# Fitting a nanobody to a mixed surface on a pyrophosphokinase

How does a binder cover greasy side chains when charged groups and exposed backbone lie right beside them? Burying hydrophobic surface is usually favorable, but any polar group stripped of water needs a new partner. That is the problem at this site on 2-amino-4-hydroxy-6-hydroxymethyldihydropteridine pyrophosphokinase from unclassified Bacteroidota, where helices, strands and loops meet.

Target sequence: MPKKNQVFLLLGSNVHPRSGFIRKSFELIEQRLGKVLSASGLYESQPWGFEADTFFLNQVIQVQTGYSAIEVHELTRHIEMELGRAKAVGEGYSSRNIDIDLLYFNDEVVNFHDLVIPHPRLHLRKFTLMPLVEMASGFIHPVFKVNQLELLNQCEDQGKVWHYQMEQA

Starting nanobody sequence: QVQLVESGGGLVQPGRSLRLSCAASGYTVSGFTTAWYRQAPGKQRELVASIYIDGSTKYADSVKGRFTISRDNGKNTVYLQMNSLKPEDTAVYYCNVWPLDYWGQGTQVTVSS

Computed backbone of the complex, before any changes:
């Protein structure tokens, strides 16, 4: 088989139905980008100062793709736009229905105008690091040269992050 | 392409054991979260147990200490070992992969004298 690129993406939503938007983005990624090889559990977090109804759900997925980093960036932006504009007639856009962030692309370091890989803030965010530790704790950050567990241990983010249990089906 | 097939249900007496199987195809179980749910007649489907990529597990309070979820990567199968069965465990049991909407037909477990 030709070599394919390994990509870690962070999916996130705080717009009801949150798990539904994550599911839809997962399906579109698999259709358009490549096979999802693994997916963490769902993690819930509350941004400080927000009511409970604004809690985020996040999931990290690992995708195998033949696309370049720039192509992945473009494809994920198109998926965000497609899903984030599903509001009814006449409604403006006040928040995105889904966020898709590119965390890692192989072990590459990319610093292009609007594309920075590894994601410049992933090491500062427990809602990103906790799912990465679940699924890829030994993966080495190509700039910091430490694994995801070490990044989480060093992380000063005081936000609360917990496993989300999908109680309903 | 993704398919989940539950098996192992049956009619058993209280206090006995059953092992349910969730055979997966179209994906590798070790890369995803798998959960068992159950639905008794007239009730909502409820989460029973889940197993995460790192092998950690969570259980509903009603089954903790009696049920064990496990994974056999070689067989691409997730199991639910159900010990000390009670009549209130009677339900159709389903497995599911989070957050996707892939469900099997379920397997009936009936616990009665």
């Amino acid at each position: 088989m030709p070599k394919k690129n390994q990509v870690f993406l962070l999916l996130g939503s705080n717009v009801h139905p949150r798990s539904g938007f994550i599911r839809k983005s997962f399906e579109l990624i698999e259709q358009r980008l490549g096979k999802v090889l693994s997916a963490s559990g769902l993690y819930e977090s509350q941004p400080w100062g927000f009511e409970a109804d604004t809690f985020f759900l996040n999931q990290v997925i690992q995708v195998q793709t033949g696309y370049s980093a720039i192509e992945v960036h473009e494809l994920t932006r198109h998926i965000e736009m497609e899903l984030g504009r599903a509001k009814a007639v006449g409604e403006g856009y006040s928040s995105r229905n889904i966020d898709i962030d590119l965390l890692y692309f192989n072990d590459e370091v990319v610093n292009f105008h609007d594309l920075v890989i590894p994601h410049p803030r992933l090491h500062l965010r427990k809602f990103t690091l906790m799912p990465l530790v679940e699924m890829a704790s030994g993966f080495i950050h190509p700039v910091f040269k430490v694994n995801q567990l070490e990044l989480l241990n060093q992380c000063e983010d005081q936000g609360k992050v917990w496993h989300y249990q999908m109680e309903q089906a | 392409q993704v398919q989940l097939v539950e098996s192992g249900g049956g009619l058993v007496q209280p206090g006995r054991s059953l092992r349910l199987s969730c055979a997966a195809s179209g994906y590798t179980v070790s890369g995803f979260t798998t959960a068992w749910y159950r639905q008794a007649p007239g009730k909502q489907r409820e989460l029973v147990a889940s197993i995460y990529i790192d092998g950690s597990t969570k259980y509903a309070d009603s089954v903790k200490g009696r049920f064990t979820i496990s994974r056999d990567n070689g067989k691409n199968t997730v199991y639910l070992q159900m010990n000390s069965l009670k009549p209130e465990d009677t339900a159709v049991y389903y497995c599911n992969v989070w957050p996707l909407d892939y469900w099997g037909q379920g397997t009936q477990v009936t616990v009665s004298s």

The structures and binding effects here are computed, so treat them as plausible guesses rather than measurements. Residues are numbered sequentially along each chain, not by an antibody scheme. Each step changes the baseline, meaning the best binder so far, whose three binding loops are called CDR1, CDR2 and CDR3.

## Step 1: I53P

What happens when proline replaces I53 in the binder's CDR2?

Prediction: I53P is a poorer predicted binder and is dropped. Both residues rest against target E134 and M135, but proline, which has no backbone NH, loses the backbone hydrogen bond to E134. Binder Y52 also loses its hydrogen bond to target Q165, and binder D54 now sits near the like charge of E134. Any of these may contribute.

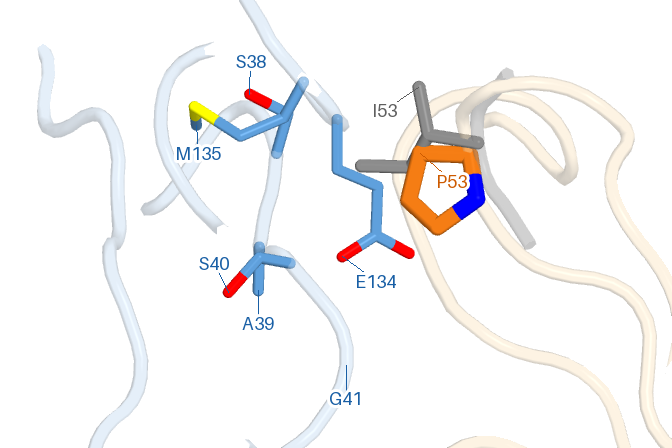
I53P beside target E134 and M135, with the old side chain gray, the new one orange and target residues blue. Each close-up shows one of several predicted models, with close polar atoms joined by dashes; the text counts only contacts that most of the models share.

## Step 2: P99A

How does the binder respond to a more flexible alanine at P99 in CDR3?

Prediction: P99A underperforms in silico, so proline stays. Proline lies against target Q59, whereas alanine touches target A39 and hydrogen-bonds to Q59 through its backbone. The whole binder shifts, gaining contacts with target E134 and H163, while its F32 leaves target V36 and L37 and its L47 leaves target Q165. The losses seem to outweigh the gains.

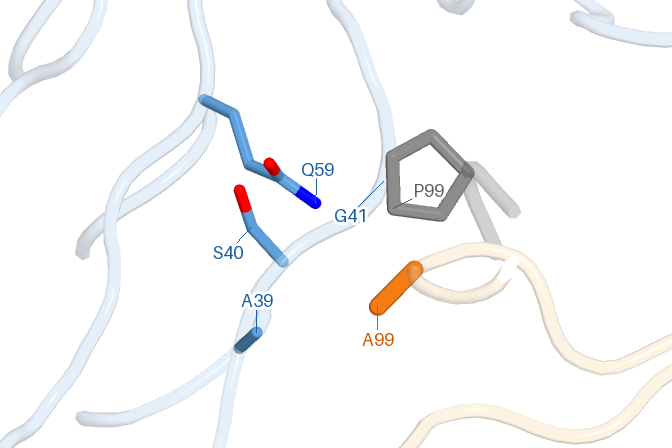
P99A near target A39 and Q59, with the old binder overlaid on the new pose.

## Step 3: W98E

What if glutamate takes the place of W98 in CDR3?

Prediction: W98E is expected to reduce affinity greatly and is rejected. Tryptophan leans on target M166, while the variant has no reliable placement on the target. A charged carboxylate is probably a poor substitute for a broad ring beside methionine.

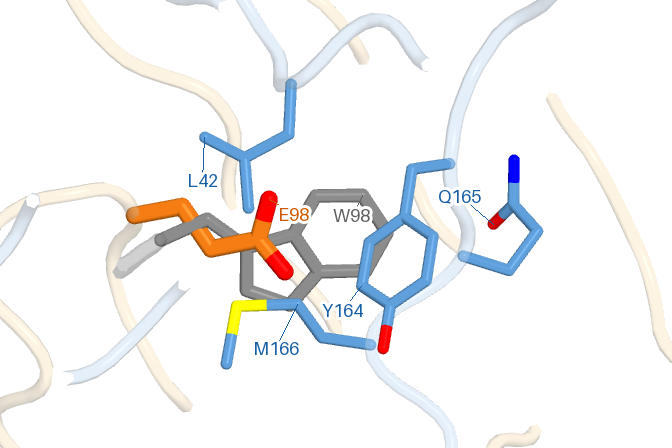
W98E overlaid on the baseline pose, near target L42 and M166.

## Step 4: L100G

What does removing the side chain of L100 in CDR3 do?

Prediction: L100G is a far poorer predicted binder, and leucine remains. It lies against F26 on a target helix, and with glycine the binding geometry becomes uncertain. Lost hydrophobic contact and a floppier loop are both plausible causes.

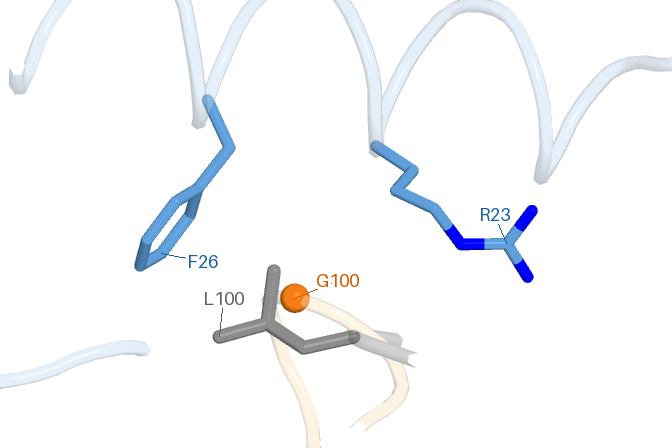
L100G overlaid on the baseline pose, near target R23 and F26.

## Step 5: Y52D/K58N

How do the shorter side chains of Y52D and K58N fare in CDR2?

Prediction: Y52D/K58N badly underperforms in silico and is set aside. In the baseline, Y52 contacts target G41, E134 and H163 and hydrogen-bonds to target Q165, which K58 also touches. The variant cannot be placed with confidence. Aspartate might repel E134, but this step cannot separate the two changes.

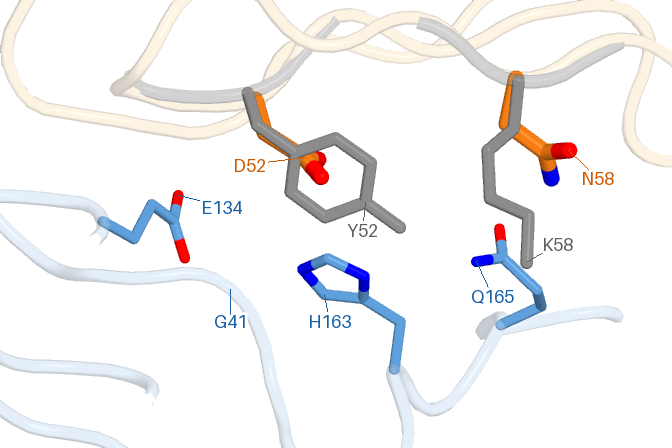
Y52D/K58N overlaid on the baseline pose, near target E134, H163 and Q165.

## Step 6: L100F/D101Q

What follows from pairing phenylalanine at 100 with glutamine at 101 in CDR3?

Prediction: Affinity is expected to fall sharply with L100F/D101Q, so neither change is kept. L100 and D101 contact target F26 and R23 respectively, and no convincing complex emerges for the variant. The larger ring, the lost negative charge or both could be responsible.

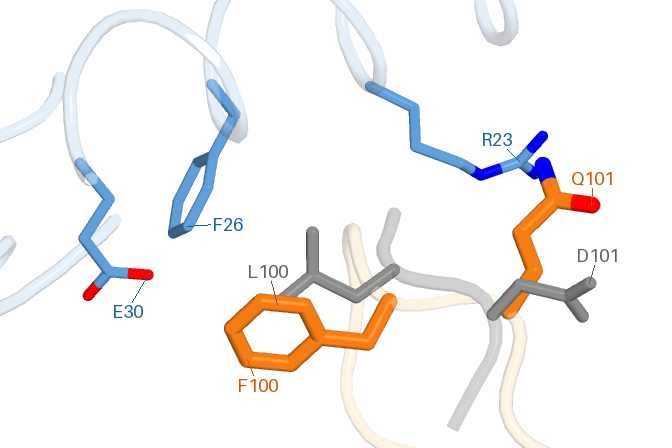
L100F/D101Q overlaid on the baseline pose, near target R23, F26 and E30.

## Step 7: D101A

What if D101 alone is trimmed to alanine?

Prediction: D101A gives a much poorer predicted binder and is discarded. Aspartate sits against target R23, and without it the binder's position is in doubt. An acid may suit this positive neighbor, though it could also help shape CDR3.

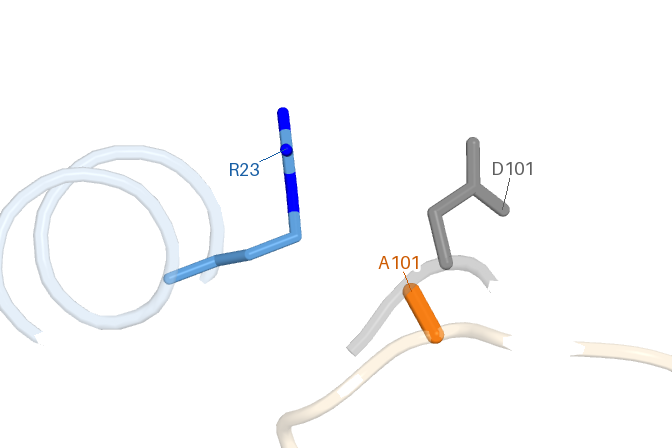
D101A beside target R23.

## Step 8: G31V

What does adding a branched side chain at G31 in CDR1 do?

Prediction: G31V underperforms by a wide margin in silico, and glycine stays. G31 makes a backbone-to-backbone hydrogen bond with A39 on a target strand, whereas the variant yields no dependable arrangement. Valine may crowd this close approach or resist a backbone shape that glycine adopts easily.

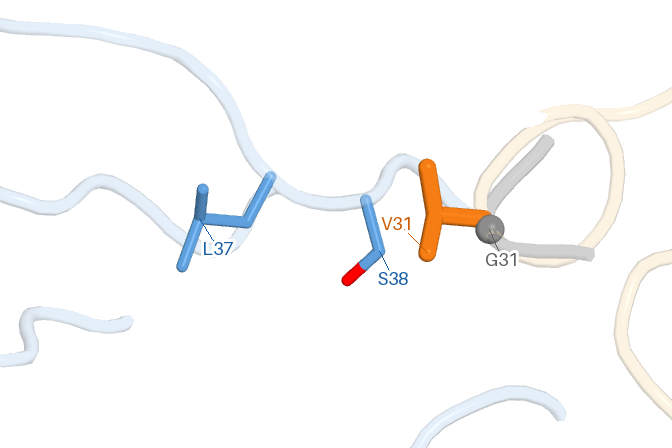
G31V overlaid on the baseline pose, near target L37 and S38.

## Step 9: D54N/W98E

What if the binder gives up an acid at 54 and gains one at 98?

Prediction: D54N/W98E is expected to reduce affinity steeply and is dropped. D54 touches target E134 and W98 touches target M166, but the variant's contacts cannot be assigned. W98E alone has a similar effect, so this says little about D54N.

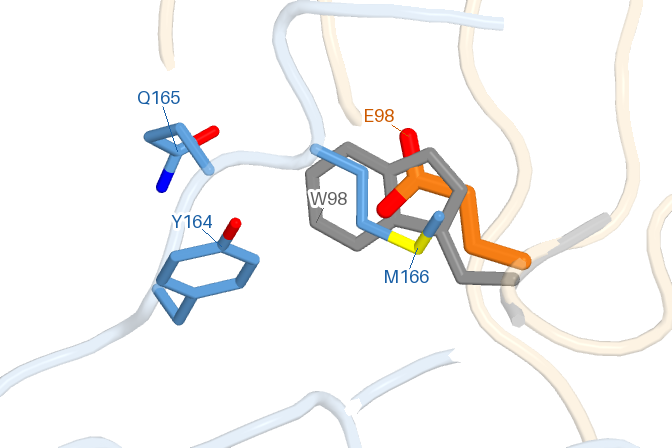
The W98E change overlaid on the baseline pose, near target Y164, Q165 and M166.

## Step 10: W98I

How does a smaller hydrophobic residue, isoleucine, do at binder position 98?

Prediction: W98I is a far poorer predicted binder, leaving the baseline unchanged. With tryptophan's ring gone from beside target M166, no trustworthy binding mode appears. Together with W98E, this suggests that size or a flat aromatic face matters, beyond simply being hydrophobic.

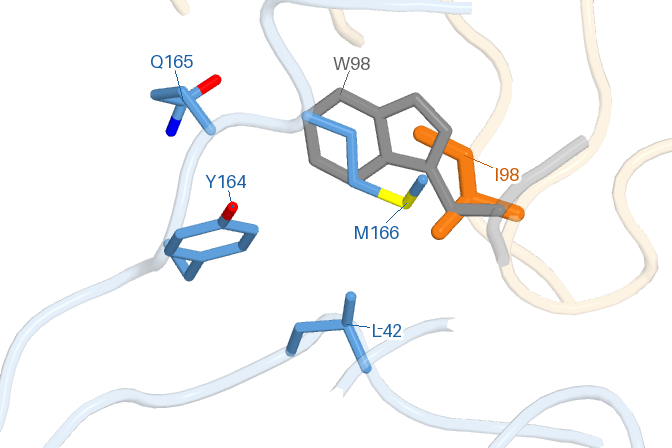
W98I overlaid on the baseline pose, near target L42 and M166.

## Step 11: L100Y

What happens when tyrosine replaces the binder's L100?

Prediction: L100Y is expected to enhance affinity greatly and becomes the baseline. Like leucine, tyrosine lies against target F26, but it also reaches target E30 and hydrogen-bonds to it. Binder P99 loses its contact with target Q59. Tyrosine appears to match this stretch of helix, offering a ring to the aromatic residue and a hydroxyl to the acid one turn away.

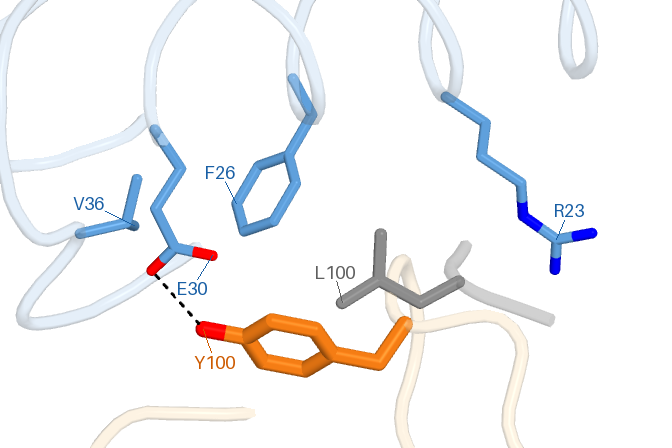
L100Y among target R23, F26, E30 and V36.

## Step 12: I53P/D54N

With Y100 in place, how do proline at 53 and asparagine at 54 behave together?

Prediction: I53P/D54N outperforms the baseline in silico, and both changes carry forward. P53 keeps isoleucine's contacts with target E134 and M135 but gives up the backbone hydrogen bond. N54 touches E134 as aspartate does and adds a backbone-to-backbone hydrogen bond with it.

Compare step 1, where proline leaves binder D54 near that like charge. A neutral amide plausibly removes the repulsion while the new bond replaces the lost one. Neither change is tested alone on this baseline, so the credit belongs to the pair.

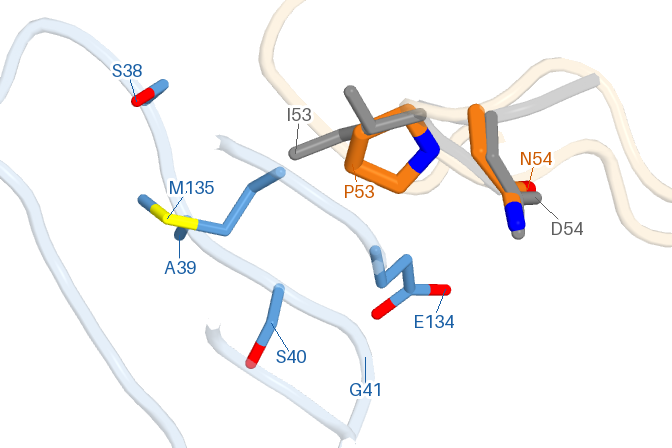
I53P/D54N beside target E134 and M135.

## Step 13: K58D

What does reversing the charge of K58 in CDR2 do?

Prediction: K58D makes a much poorer predicted binder and is rejected. Lysine only grazes target H163 and Q165 in this baseline, yet with aspartate the binder has no clear placement. Such light contacts do not explain so large an effect.

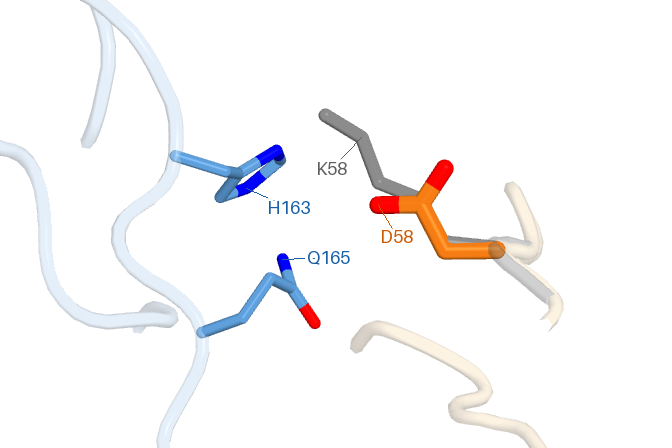
K58D overlaid on the baseline pose, near target H163 and Q165.

## Step 14: Y100R

How does arginine compare with tyrosine at binder position 100?

Prediction: Y100R strongly underperforms in silico, so tyrosine remains. Arginine still contacts target F26, trades the hydrogen bond to target E30 for a salt bridge and hydrogen-bonds to the backbone of target V36. Meanwhile, binder G26 loses its backbone hydrogen bond to target K35. That loss, or the cost of pinning down a flexible, charged side chain, may outweigh the new interactions.

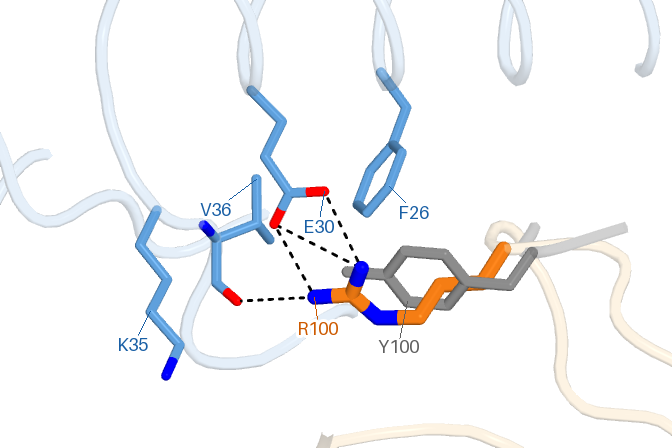
Y100R among target F26, E30, K35 and V36.

## Step 15: W98E

How does glutamate at 98 fare on the present baseline?

Prediction: W98E is again expected to reduce affinity greatly and is not kept. Tryptophan now spans target S19, R23, L42 and M166. Glutamate merely brushes target G41 and L42, and binder P99 loses contact with R23. This supports the idea that the position needs a broad packing surface.

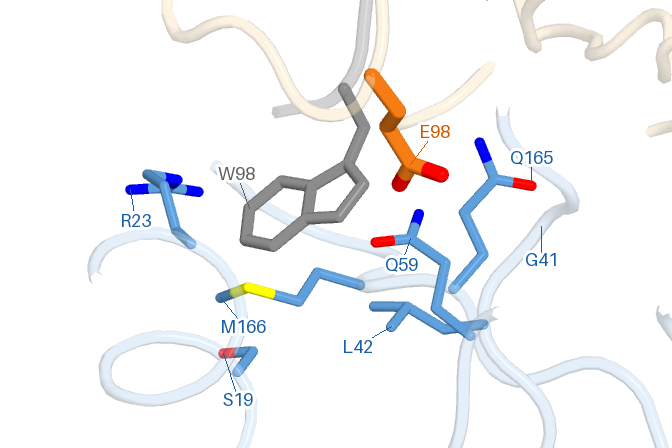
W98E among target S19, R23, G41, L42 and M166.

## Step 16: G26I

What if isoleucine replaces G26 in the binder's CDR1?

Prediction: G26I is a far poorer predicted binder and is dropped. The backbone hydrogen bond to target K35 survives, and binder G31 gains one to target S38, so the contacts do not account for the result. Strain in the loop is one possibility.

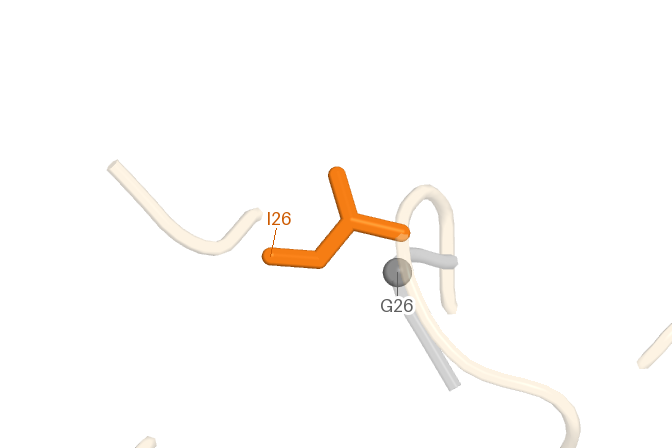
G26I, with no target residue close enough to be drawn.

## Step 17: F32V/D101Q

What comes of combining valine at 32 in CDR1 with glutamine at 101 in CDR3?

Prediction: F32V/D101Q underperforms severely in silico and is set aside. F32 covers target F26 and the strand from V36 to A39, while D101 now only skims target R23. The variant gives no credible complex. Losing the ring is a tempting explanation, but every variant lacking D101 also fares badly, so the cause stays open.

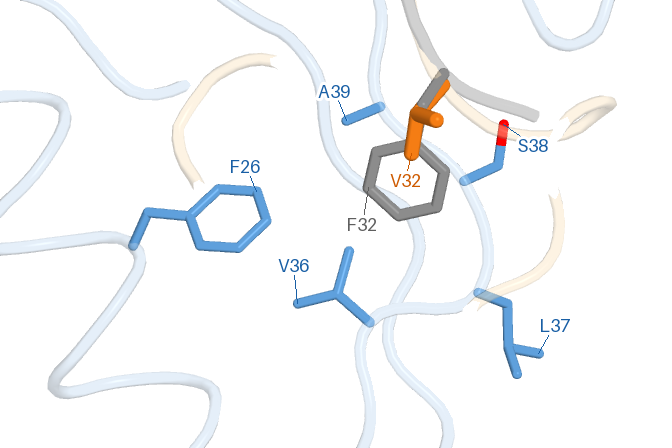
The F32V change beside target F26, V36, L37, S38 and A39.

## The resulting design

The best design carries I53P/D54N/L100Y. It is a far better predicted binder than the starting nanobody, and its interface is modelled with confidence.

Final sequence: QVQLVESGGGLVQPGRSLRLSCAASGYTVSGFTTAWYRQAPGKQRELVASIYPNGSTKYADSVKGRFTISRDNGKNTVYLQMNSLKPEDTAVYYCNVWPYDYWGQGTQVTVSS

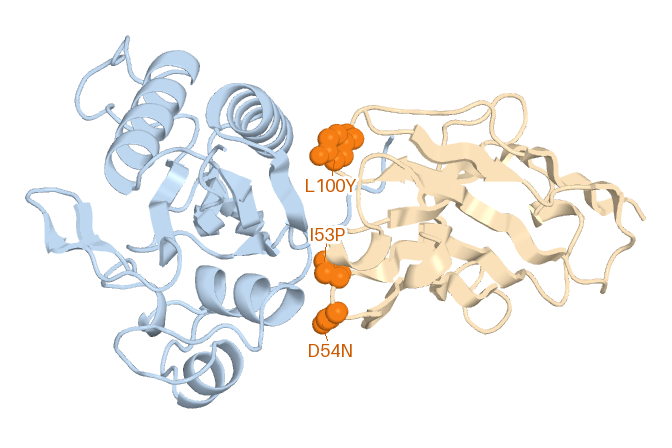
The whole final complex, with the target pale blue, the binder pale orange and the side chains that differ from the start as orange spheres.

## What this target wants from a binder

The predictions favor aromatic side chains supported by well-placed hydrogen bonds. In CDR3, that means Y100 against target F26 and E30, W98 across target S19, R23, L42 and M166, and proline between them. Binder F32 covers the target strand around V36, and binder Y52 lies against target E134, H163 and Q165, although neither is tested alone. Framework residues Y37, L47 and W103 meet the target's C-terminal tail.

Beside target E134, the favored combination is P53 with neutral N54. The predictions also favor keeping the binder's glycines at 26 and 31, whose backbones bond to the target, along with K58 and D101, despite their light contacts. They argue against branched side chains at those glycines, a smaller residue at 98, an acid at 58, and glycine or arginine at 100, even though arginine offers a salt bridge.